# An antibody Fv against a bacterial proteic killer suppression protein

The starting design was an antibody Fv whose heavy chain (HC) and light chain (LC) sat against loops and helical residues of a bacterial proteic killer suppression protein.

Target sequence: MEVEFKNKKLQKCYEIHSKGVREFGDVVASKYILRINTIMAASNIDELNRMPVIRCHPLHGNREGQYAINLTGQMRLIFTLDGDKLQIAKIEEVSKHYDG

Starting design: VH: QVQLQQPGAELVMPGASVKLSCKASGYTFTDYSMHWVKQRPGEGLEWIGEIYTDSGYTNDNQKFKGKATLTVDKSSSTAYMQLSSLTSEDSAVYYCARTPMYAEDNVAMDYWGQGTSVTVSS VL: DIQMTQSPSSLSASLGGKVTITCKASQDIGNYLAWYQHKPGKGPRLLIHYTSTLEPGIPSRFSGSGSGRDYSFSISNLEPVDIATYYCLQYLLNFTFGAGTKLELK

A model of the two together, with the target as the first chain:
């Protein structure tokens, strides 16, 4: 799939590991890059939804139209789909699932 | 003390529907997704689908699209599978099984119910 | 979809012996492979996940190995309680079981 970023900060966190570490911490920064590479390698959203370990799934309520992928037990990657065939994943944010 | 409780047997008429239950206890229900797995007599295991117990999102095997419908009731910690338009091909043991929602590790179904034997009478 | 070819379909072995079961995937599954024990009248029991990681409480005489498309499962020092049917499961893309291997005593 093709990947776009909501803003340049999110793009730089993918391109430059140390920027991601400053923004998210070391573990989340490494997972952020890994999950975006997984999105790029997937053919479509259905393939992502079939990967159990990443927990790719659509969100509901005030996040309708968004998808989540797990980064860590507390952190997730939020993206949306775009394009005529929904082939573009737009990275929206890194979000907490729970505040522990 | 983790338990996934399933009824032992169901006897049903061809063309009818049946709703199978899987009652969870001994853990936080919404921390795990729930799977359903089919086994016909003398055959192997076949994955039907998975439901996310917090949201109700399902990931289904295309083979069972239109046959199996997965639901949950969070208030009773119970997962359900409805089988519709029953035929003799649906006579099988049906298991529920859980998988952690949030584990970073490379998880598989880690706990299973004892199964419900469904017999579709002719 | 990922197919799993499990061999052999049945095994006959002596107590105290060793058996090996194999699963071959139709594509690289990145070590996302589990092994299950299934006895009649009970739910399957997870033995090993991620190719080689033993579940808590599983004896070390059970082992798994492999990579890519090719995976193996072994039981050493066979005991009567090991009589069961064994299944591999791939979980890279959805969930696909192997056809199973029925283990019998000689």
């Amino acid at each position: 799939m093709e990947v776009e970023f909501k803003n340049k900060k999110l793009q730089k966190c993918y391109e430059i590991h140390s920027k991601g570490v400053r923004e998210f911490g070391d573990v989340v920064a490494s997972k952020y890059i890994l999950r975006i590479n997984t999105i790029m390698a997937a053919s479509n959203i259905d393939e992502l939804n079939r990967m159990p370990v990443i927990r790719c799934h659509p969100l509901h309520g005030n996040r309708e139209g968004q998808y989540a992928i797990n980064l860590t037990g507390q952190m997730r990657l939020i993206f949306t789909l775009d394009g005529d065939k929904l082939q573009i994943a737009k990275i929206e944010e890194v979000s907490k699932h729970y505040d522990g | 003390q983790v338990q996934l409780q399933q009824p032992g047997a169901e006897l049903v008429m061809p063309g009818a529907s049946v709703k199978l239950s899987c009652k969870a206890s001994g853990y936080t229900f919404t921390d795990y997704s729930m799977h359903w797995v089919k086994q016909r007599p003398g055959e192997g295991l076949e994955w039907i689908g998975e439901i996310y117990t917090d949201s109700g999102y399902t990931n289904d095997n295309q083979k069972f699209k239109g046959k199996a419908t997965l639901t949950v009731d969070k208030s009773s910690s119970t997962a359900y599978m409805q089988l519709s338009s029953l035929t003799s091909e649906d006579s099988a043991v049906y298991y529920c099984a859980r998988t952690p929602m949030y584990a970073e590790d490379n998880v598989a179904m880690d706990y299973w119910g004892q199964g419900t034997s469904v017999t579709v009478s002719s | 979809d990922i197919q799993m070819t499990q061999s052999p379909s049945s095994l006959s072995a002596s107590l105290g012996g060793k058996v090996t079961i194999t699963c071959k995937a139709s594509q690289d599954i990145g070590n996302y492979l589990a092994w299950y024990q299934h006895k009649p009248g009970k739910g399957p029991r997870l033995l090993i996940h991620y190719t080689s990681t033993l579940e808590p409480g599983i004896p070390s005489r059970f082992s798994g190995s492999g990579s890519g498309r090719d995976y193996s499962f072994s039981i050493s020092n066979l005991e009567p309680v090991d009589i069961a049917t064994y299944y591999c499961l791939q979980y890279l893309l959805n969930f696909t079981f192997g056809a199973g291997t029925k283990l019998e005593l000689k």

Numbering runs sequentially along each chain. All structures and binding outcomes here were computed, not measured.

HC Ser33 hydrogen-bonded to target Arg55, HC Glu50 formed a salt bridge with it, and the CDR-H3 backbone added hydrogen bonds. CDR-H2 lay against target His57 and Pro58, while the LC covered target Arg50 through Val53. Each mutant was compared with the parent, the best design up to that point.

## CDR-H3 and the light-chain loops

The first mutant changed HC glutamate 104 to aspartate and LC asparagine 94 to phenylalanine. Glu104 had formed a salt bridge with target Lys31, and Asn94 had met target Arg50 through packing and a backbone hydrogen bond. Predicted affinity rose, and this mutant became the parent. The shorter Asp104 lay against target Thr72 and hydrogen-bonded to the Gly73 backbone, while Phe94 kept the Arg50 contacts. Either substitution could have supplied the gain.

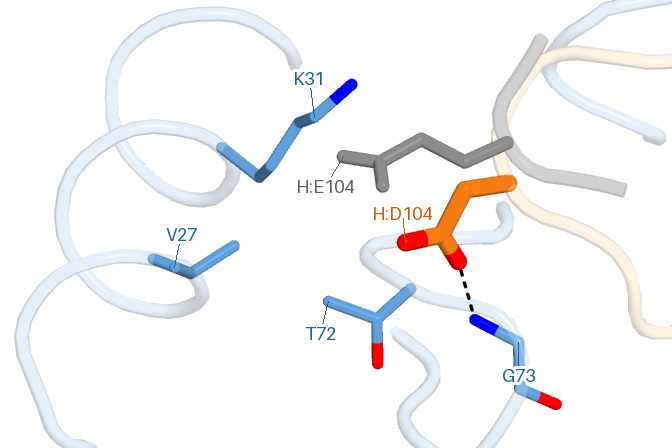
HC glutamate 104 to aspartate near target Lys31, Thr72 and Gly73, with the old side chain gray, the new one orange and the target blue. Dashes in these pictures mark polar contacts in a single prediction; the discussion ignores those that don't recur across predictions.

Next came HC tyrosine 102 to leucine and LC tyrosine 91 to valine. Tyr102 had rested on target Gly73 and His97, hydrogen-bonding to the latter, and Tyr91 had covered target Val53. The pair was predicted to be neutral, and the parent stayed. Both smaller side chains only grazed the target, suggesting that neither ring was indispensable.

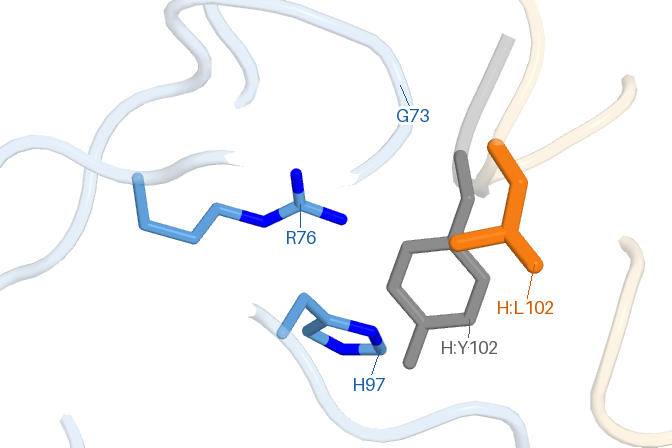
HC tyrosine 102 to leucine beside target Gly73, Arg76 and His97.

Another mutant combined HC serine 33 to lysine, HC proline 100 to aspartate and LC phenylalanine 94 to valine. Ser33 and the Pro100 backbone had hydrogen-bonded to target Arg55, and Phe94 had engaged target Arg50. Predicted affinity fell sharply, and no reliable pose emerged. Lysine may have crowded and repelled Arg55, although losing proline could also have loosened CDR-H3.

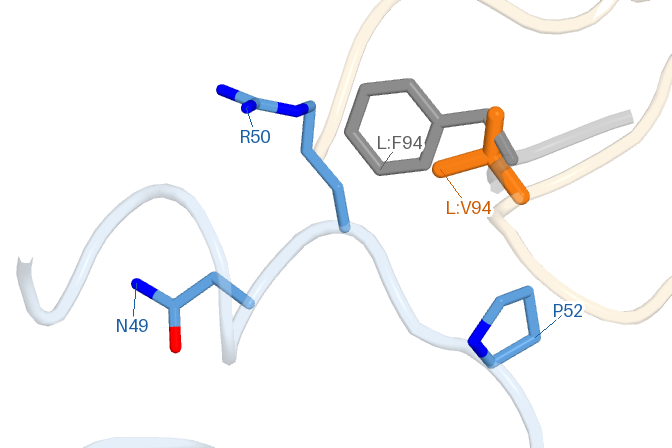
LC phenylalanine 94 to valine, overlaid on the parent's pose near target Asn49, Arg50 and Pro52.

HC asparagine 59 to tyrosine was then tested with HC alanine 103 to serine and LC leucine 93 to glutamine. Asn59 had brushed target Asn49, Ala103 had lacked a steady contact, and Leu93 had leaned on target Arg50. The combination was predicted to be strongly deleterious. Yet Tyr59 packed against target Asn49 and hydrogen-bonded to the Cys56 backbone, Ser103 skimmed the surface, and Gln93 stayed on Arg50. These contacts did not explain the loss.

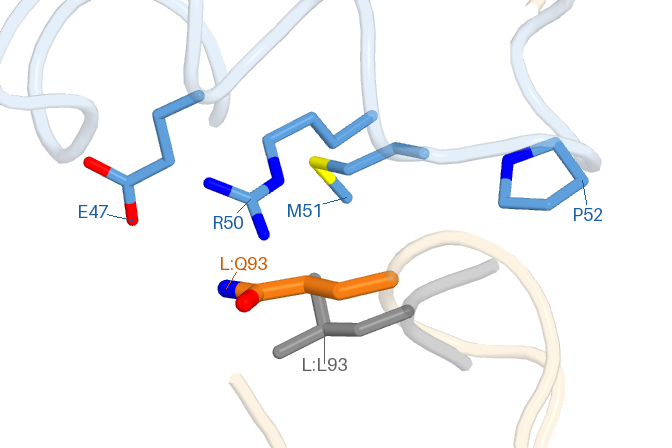
LC leucine 93 to glutamine near target Glu47, Arg50, Met51 and Pro52.

HC tyrosine 102 to lysine was paired with HC aspartate 104 to glycine, altering the residues that held target His97, Gly73 and Thr72. Predicted affinity fell. Lys102 stayed against His97 and formed a salt bridge with target Asp99, but Gly104 made only glancing contacts. The new charge pair perhaps could not offset a lost hydrogen bond and a more flexible loop.

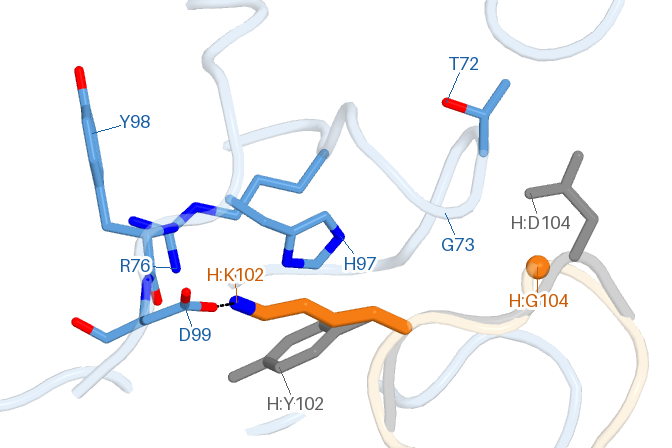
HC tyrosine 102 to lysine and aspartate 104 to glycine near target Thr72, Gly73, His97 and Asp99.

## CDR-H2 and the surface around target Arg55

The next mutant changed HC tyrosine 57 to tryptophan and LC phenylalanine 95 to tyrosine. Tyr57 had lain on target His57 and Pro58, and Phe95 on target Pro52. This pair was expected to enhance affinity and was carried forward. Trp57 extended to target Asn49, while Tyr95 remained on Pro52. HC Ser55 now touched target His60, and HC Asn59 hydrogen-bonded to the Asn49 backbone, although HC Tyr102 lost its bond to His97. A closer CDR-H2 fit was a plausible cause.

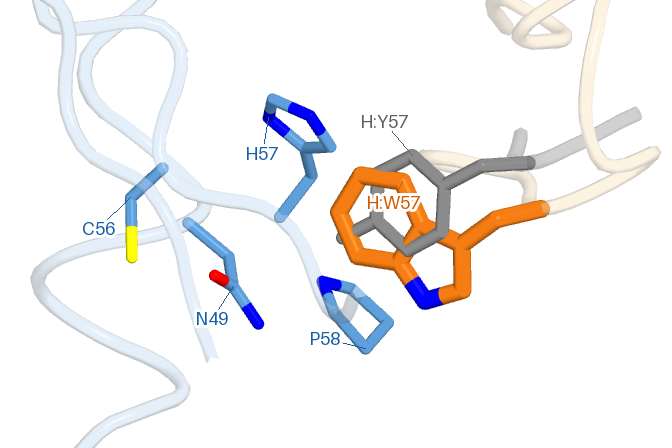
HC tyrosine 57 to tryptophan beside target Asn49, His57 and Pro58.

HC aspartate 104 to leucine and aspartate 105 to valine followed. Asp104 had met target Thr72 and Gly73, and in this parent Asp105 formed a salt bridge with target Lys31. Predicted affinity dropped steeply, leaving the pose uncertain. Hydrocarbon side chains could supply neither polar interaction, which probably contributed.

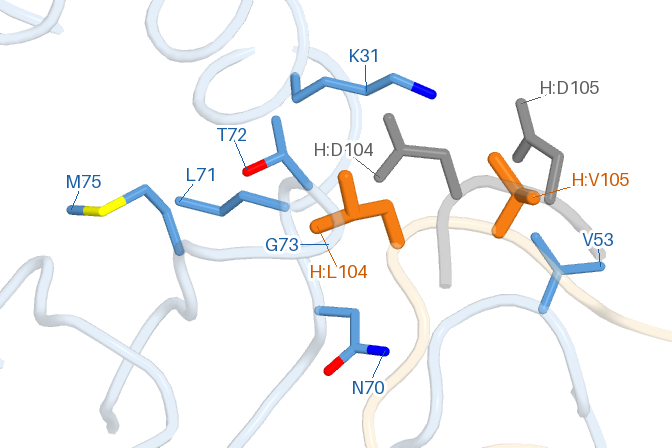
HC aspartate 104 to leucine and aspartate 105 to valine, overlaid on the parent's pose near target Lys31, Thr72 and Gly73.

HC methionine 101 to lysine was combined with LC tyrosine 91 to tryptophan. The Met101 backbone had hydrogen-bonded to target Asn70, and Tyr91 had covered target Val53. The mutant was expected to reduce affinity. Trp91 kept its contact, but Lys101 scarcely reached Asn70 or Arg55, and HC Thr99 lost a backbone bond to Arg55. Positive charge near that arginine may have unsettled the loop.

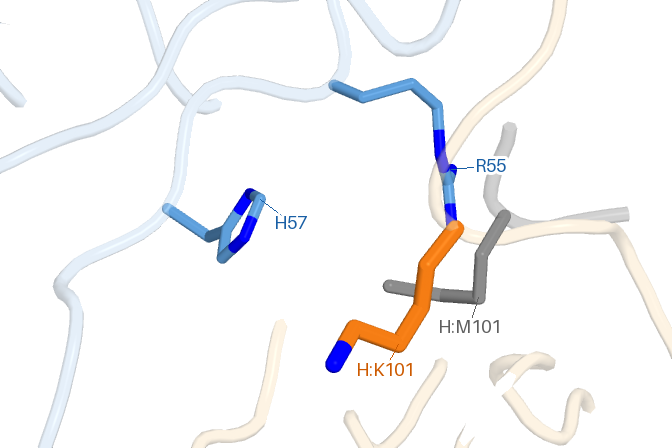
HC methionine 101 to lysine beside target Arg55 and His57.

Another pair, HC tyrosine 52 to leucine and LC tyrosine 91 to serine, replaced rings lying on target His57 and Val53, respectively. A large fall in affinity was predicted. Leu52 still met His57, but Ser91 no longer covered Val53, and HC Ser55, Asn59 and Thr99 lost contacts. Since valine had been tolerated at LC 91, either serine's small, polar side chain or the loss of the Tyr52 ring may have been responsible.

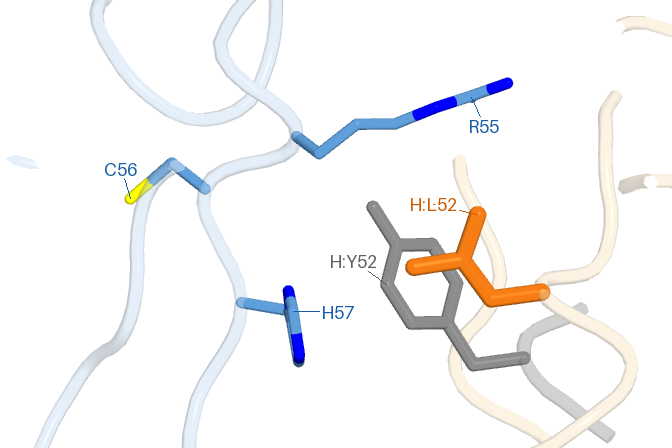
HC tyrosine 52 to leucine near target Arg55, Cys56 and His57.

HC serine 33 to arginine and asparagine 59 to aspartate altered residues that had hydrogen-bonded to target Arg55 and the Asn49 backbone, respectively. They were predicted to be highly deleterious, and the complex could not be placed with confidence. Like lysine earlier, arginine probably brought too much bulk and positive charge beside Arg55, though Asp59 might have shared the cost.

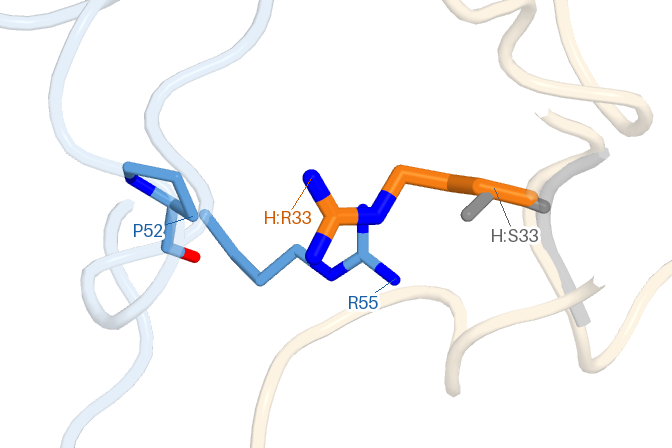
HC serine 33 to arginine, overlaid on the parent's pose near target Pro52 and Arg55.

## CDR-L3 and the edges of the interface

HC aspartate 105 to glutamate was tested with LC leucine 93 to phenylalanine. Asp105 had paired with target Lys31, whereas Leu93 now only skirted target Arg50, Met51 and Pro52. Predicted affinity was essentially unchanged, so the parent was retained. Glu105 found no steady partner, and Phe93 settled against Arg50. The effects may have cancelled, or both may have been small.

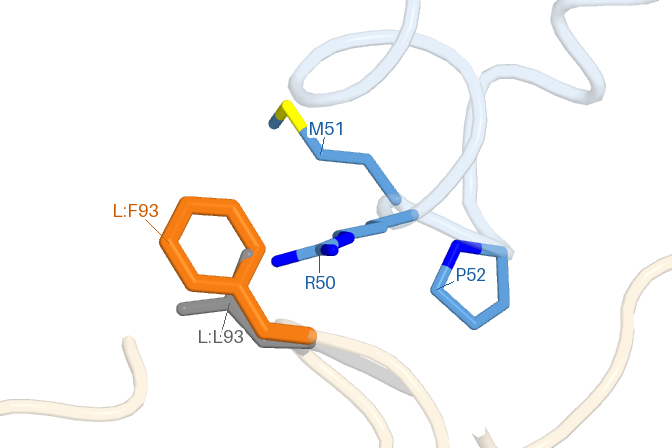
LC leucine 93 to phenylalanine beside target Arg50, Met51 and Pro52.

The following mutant carried HC tyrosine 102 to valine and LC tyrosine 32 to phenylalanine. Tyr102 had spanned target His97 and Tyr98, and Tyr32 had rested on target Val53. Predicted affinity fell greatly. Val102 retained only His97, while Phe32 stayed on Val53. Because leucine had been tolerated at HC 102 with little contact, lost packing alone was an unlikely explanation. Valine's branching near the backbone, or the missing LC hydroxyl, may have mattered.

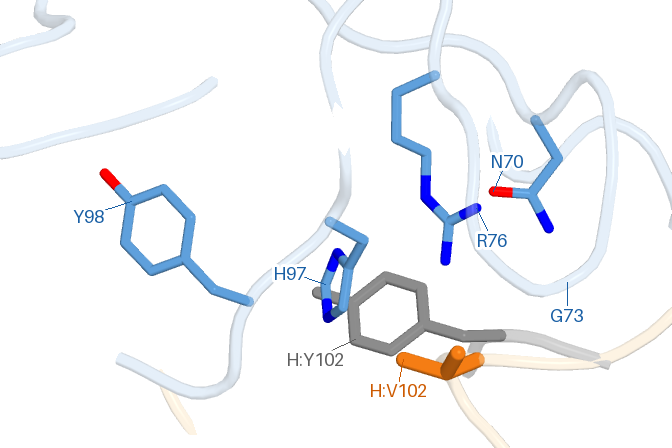
HC tyrosine 102 to valine near target Gly73, His97 and Tyr98.

HC aspartate 105 to phenylalanine, LC leucine 92 to aspartate and LC tyrosine 95 to isoleucine were introduced together. Asp105 had bridged to target Lys31, Leu92 had lightly touched target Arg50 through Pro52, and Tyr95 had covered Pro52. The set was expected to reduce affinity severely and gave no dependable pose. Removing a ring from the proline and adding charge nearby were both possible causes.

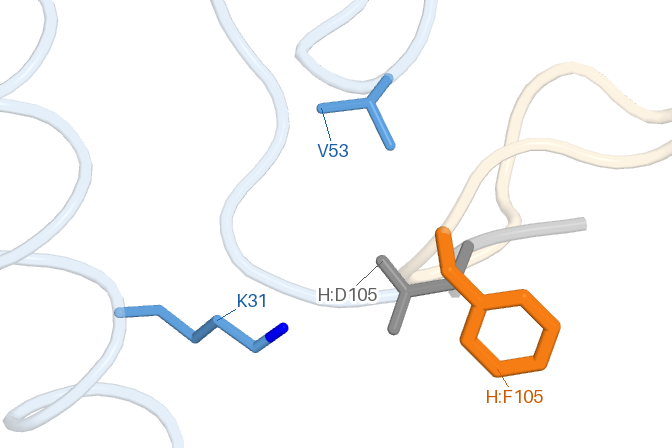
HC aspartate 105 to phenylalanine near target Lys31 and Val53.

HC tyrosine 52 to histidine and LC tyrosine 95 to glutamate next altered the side chains against target His57 and Pro52. Predicted affinity plunged, and the pose was unresolved. Glutamate probably suited the nonpolar proline poorly, and histidine offered less packing surface than tyrosine, but their effects could not be separated.

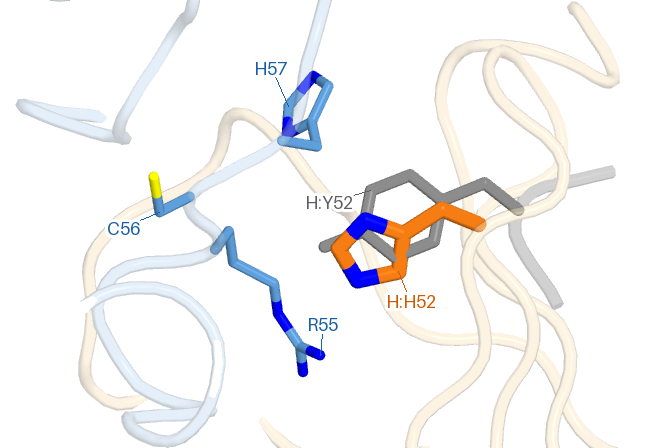
HC tyrosine 52 to histidine beside target Arg55, Cys56 and His57.

A further mutant combined HC tryptophan 57 to phenylalanine, LC leucine 93 to tyrosine and LC phenylalanine 94 to leucine. Trp57 had covered target Asn49, His57 and Pro58, Leu93 had grazed target Arg50 through Pro52, and Phe94 had held Arg50. The substitutions were predicted to be beneficial, making this the new parent. Phe57 and Leu94 preserved their predecessors' contacts, while Tyr93 packed against target Glu47 and Arg50 and hydrogen-bonded to the arginine. HC Tyr52 and Met101 regained packing on Arg55, and the Lys31 salt bridge disappeared. The Tyr93 hydroxyl may have helped, although no mutant isolated it.

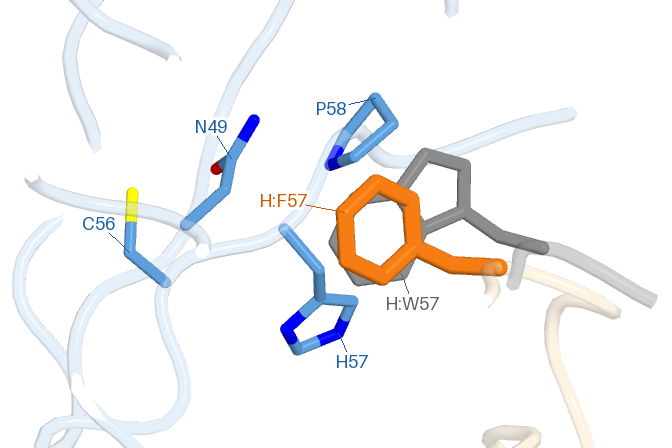
HC tryptophan 57 to phenylalanine beside target Asn49, His57 and Pro58.

HC tyrosine 102 to phenylalanine was paired with HC alanine 103 to serine. Tyr102 had touched target Gly73, His97 and Tyr98, and the Ala103 backbone had hydrogen-bonded to target Asn70. The predicted effect was neutral, and the parent stood. Phe102 kept Gly73 and His97, while Ser103 only brushed Asn70 and Gly73. The Tyr102 hydroxyl therefore seemed dispensable, and Ser103 seemed unlikely to explain the large loss in the earlier mutant that carried it.

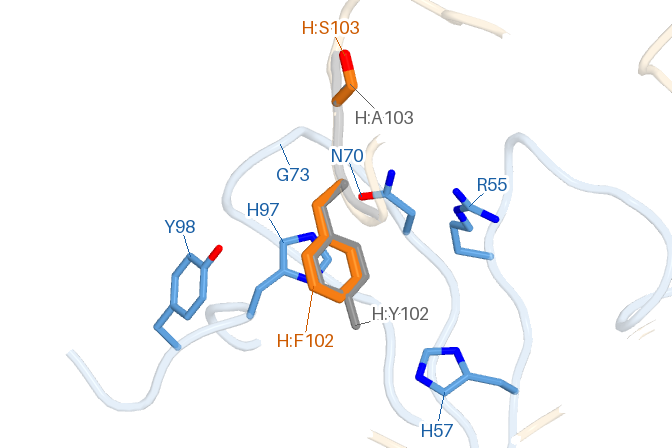
HC tyrosine 102 to phenylalanine and alanine 103 to serine near target Asn70, Gly73, His97 and Tyr98.

## The interface as a whole

The best design carried HC Phe57 and Asp104 with LC Tyr93, Leu94 and Tyr95. Its predicted affinity was far above that of the start, and its interface was modelled with confidence.

Final design: VH: QVQLQQPGAELVMPGASVKLSCKASGYTFTDYSMHWVKQRPGEGLEWIGEIYTDSGFTNDNQKFKGKATLTVDKSSSTAYMQLSSLTSEDSAVYYCARTPMYADDNVAMDYWGQGTSVTVSS VL: DIQMTQSPSSLSASLGGKVTITCKASQDIGNYLAWYQHKPGKGPRLLIHYTSTLEPGIPSRFSGSGSGRDYSFSISNLEPVDIATYYCLQYLYLYTFGAGTKLELK

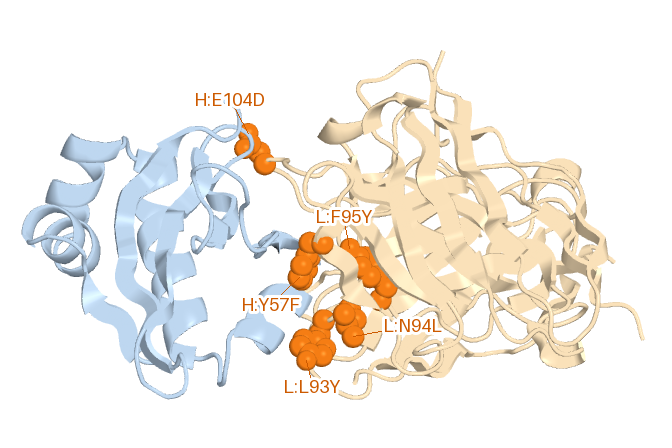
The final complex, with the target pale blue, the binder pale orange and side chains that differ from the start as orange spheres.

Because substitutions were tested in groups, the preferences at single positions remained inferences. Around target Arg55, the predictions favored small, polar HC Ser33, acidic HC Glu50 and backbone hydrogen bonds from CDR-H3. They favored aromatic rings at HC 52 and 57 against target His57 and Pro58, asparagine at HC 59 beside target Asn49, and a short aspartate at HC 104 for the Gly73 backbone. HC 102 accepted tyrosine, phenylalanine or leucine.

On the LC, the predictions favored tyrosine at 93 and a sizeable hydrophobic residue at 94 against target Arg50, a ring at 95 over target Pro52, and retaining Tyr32 by target Val53. They argued against positive charge at HC 33 or 101, replacing HC Tyr52 or LC Tyr95 with smaller residues, and stripping the acidic residues from HC 104 and 105 together.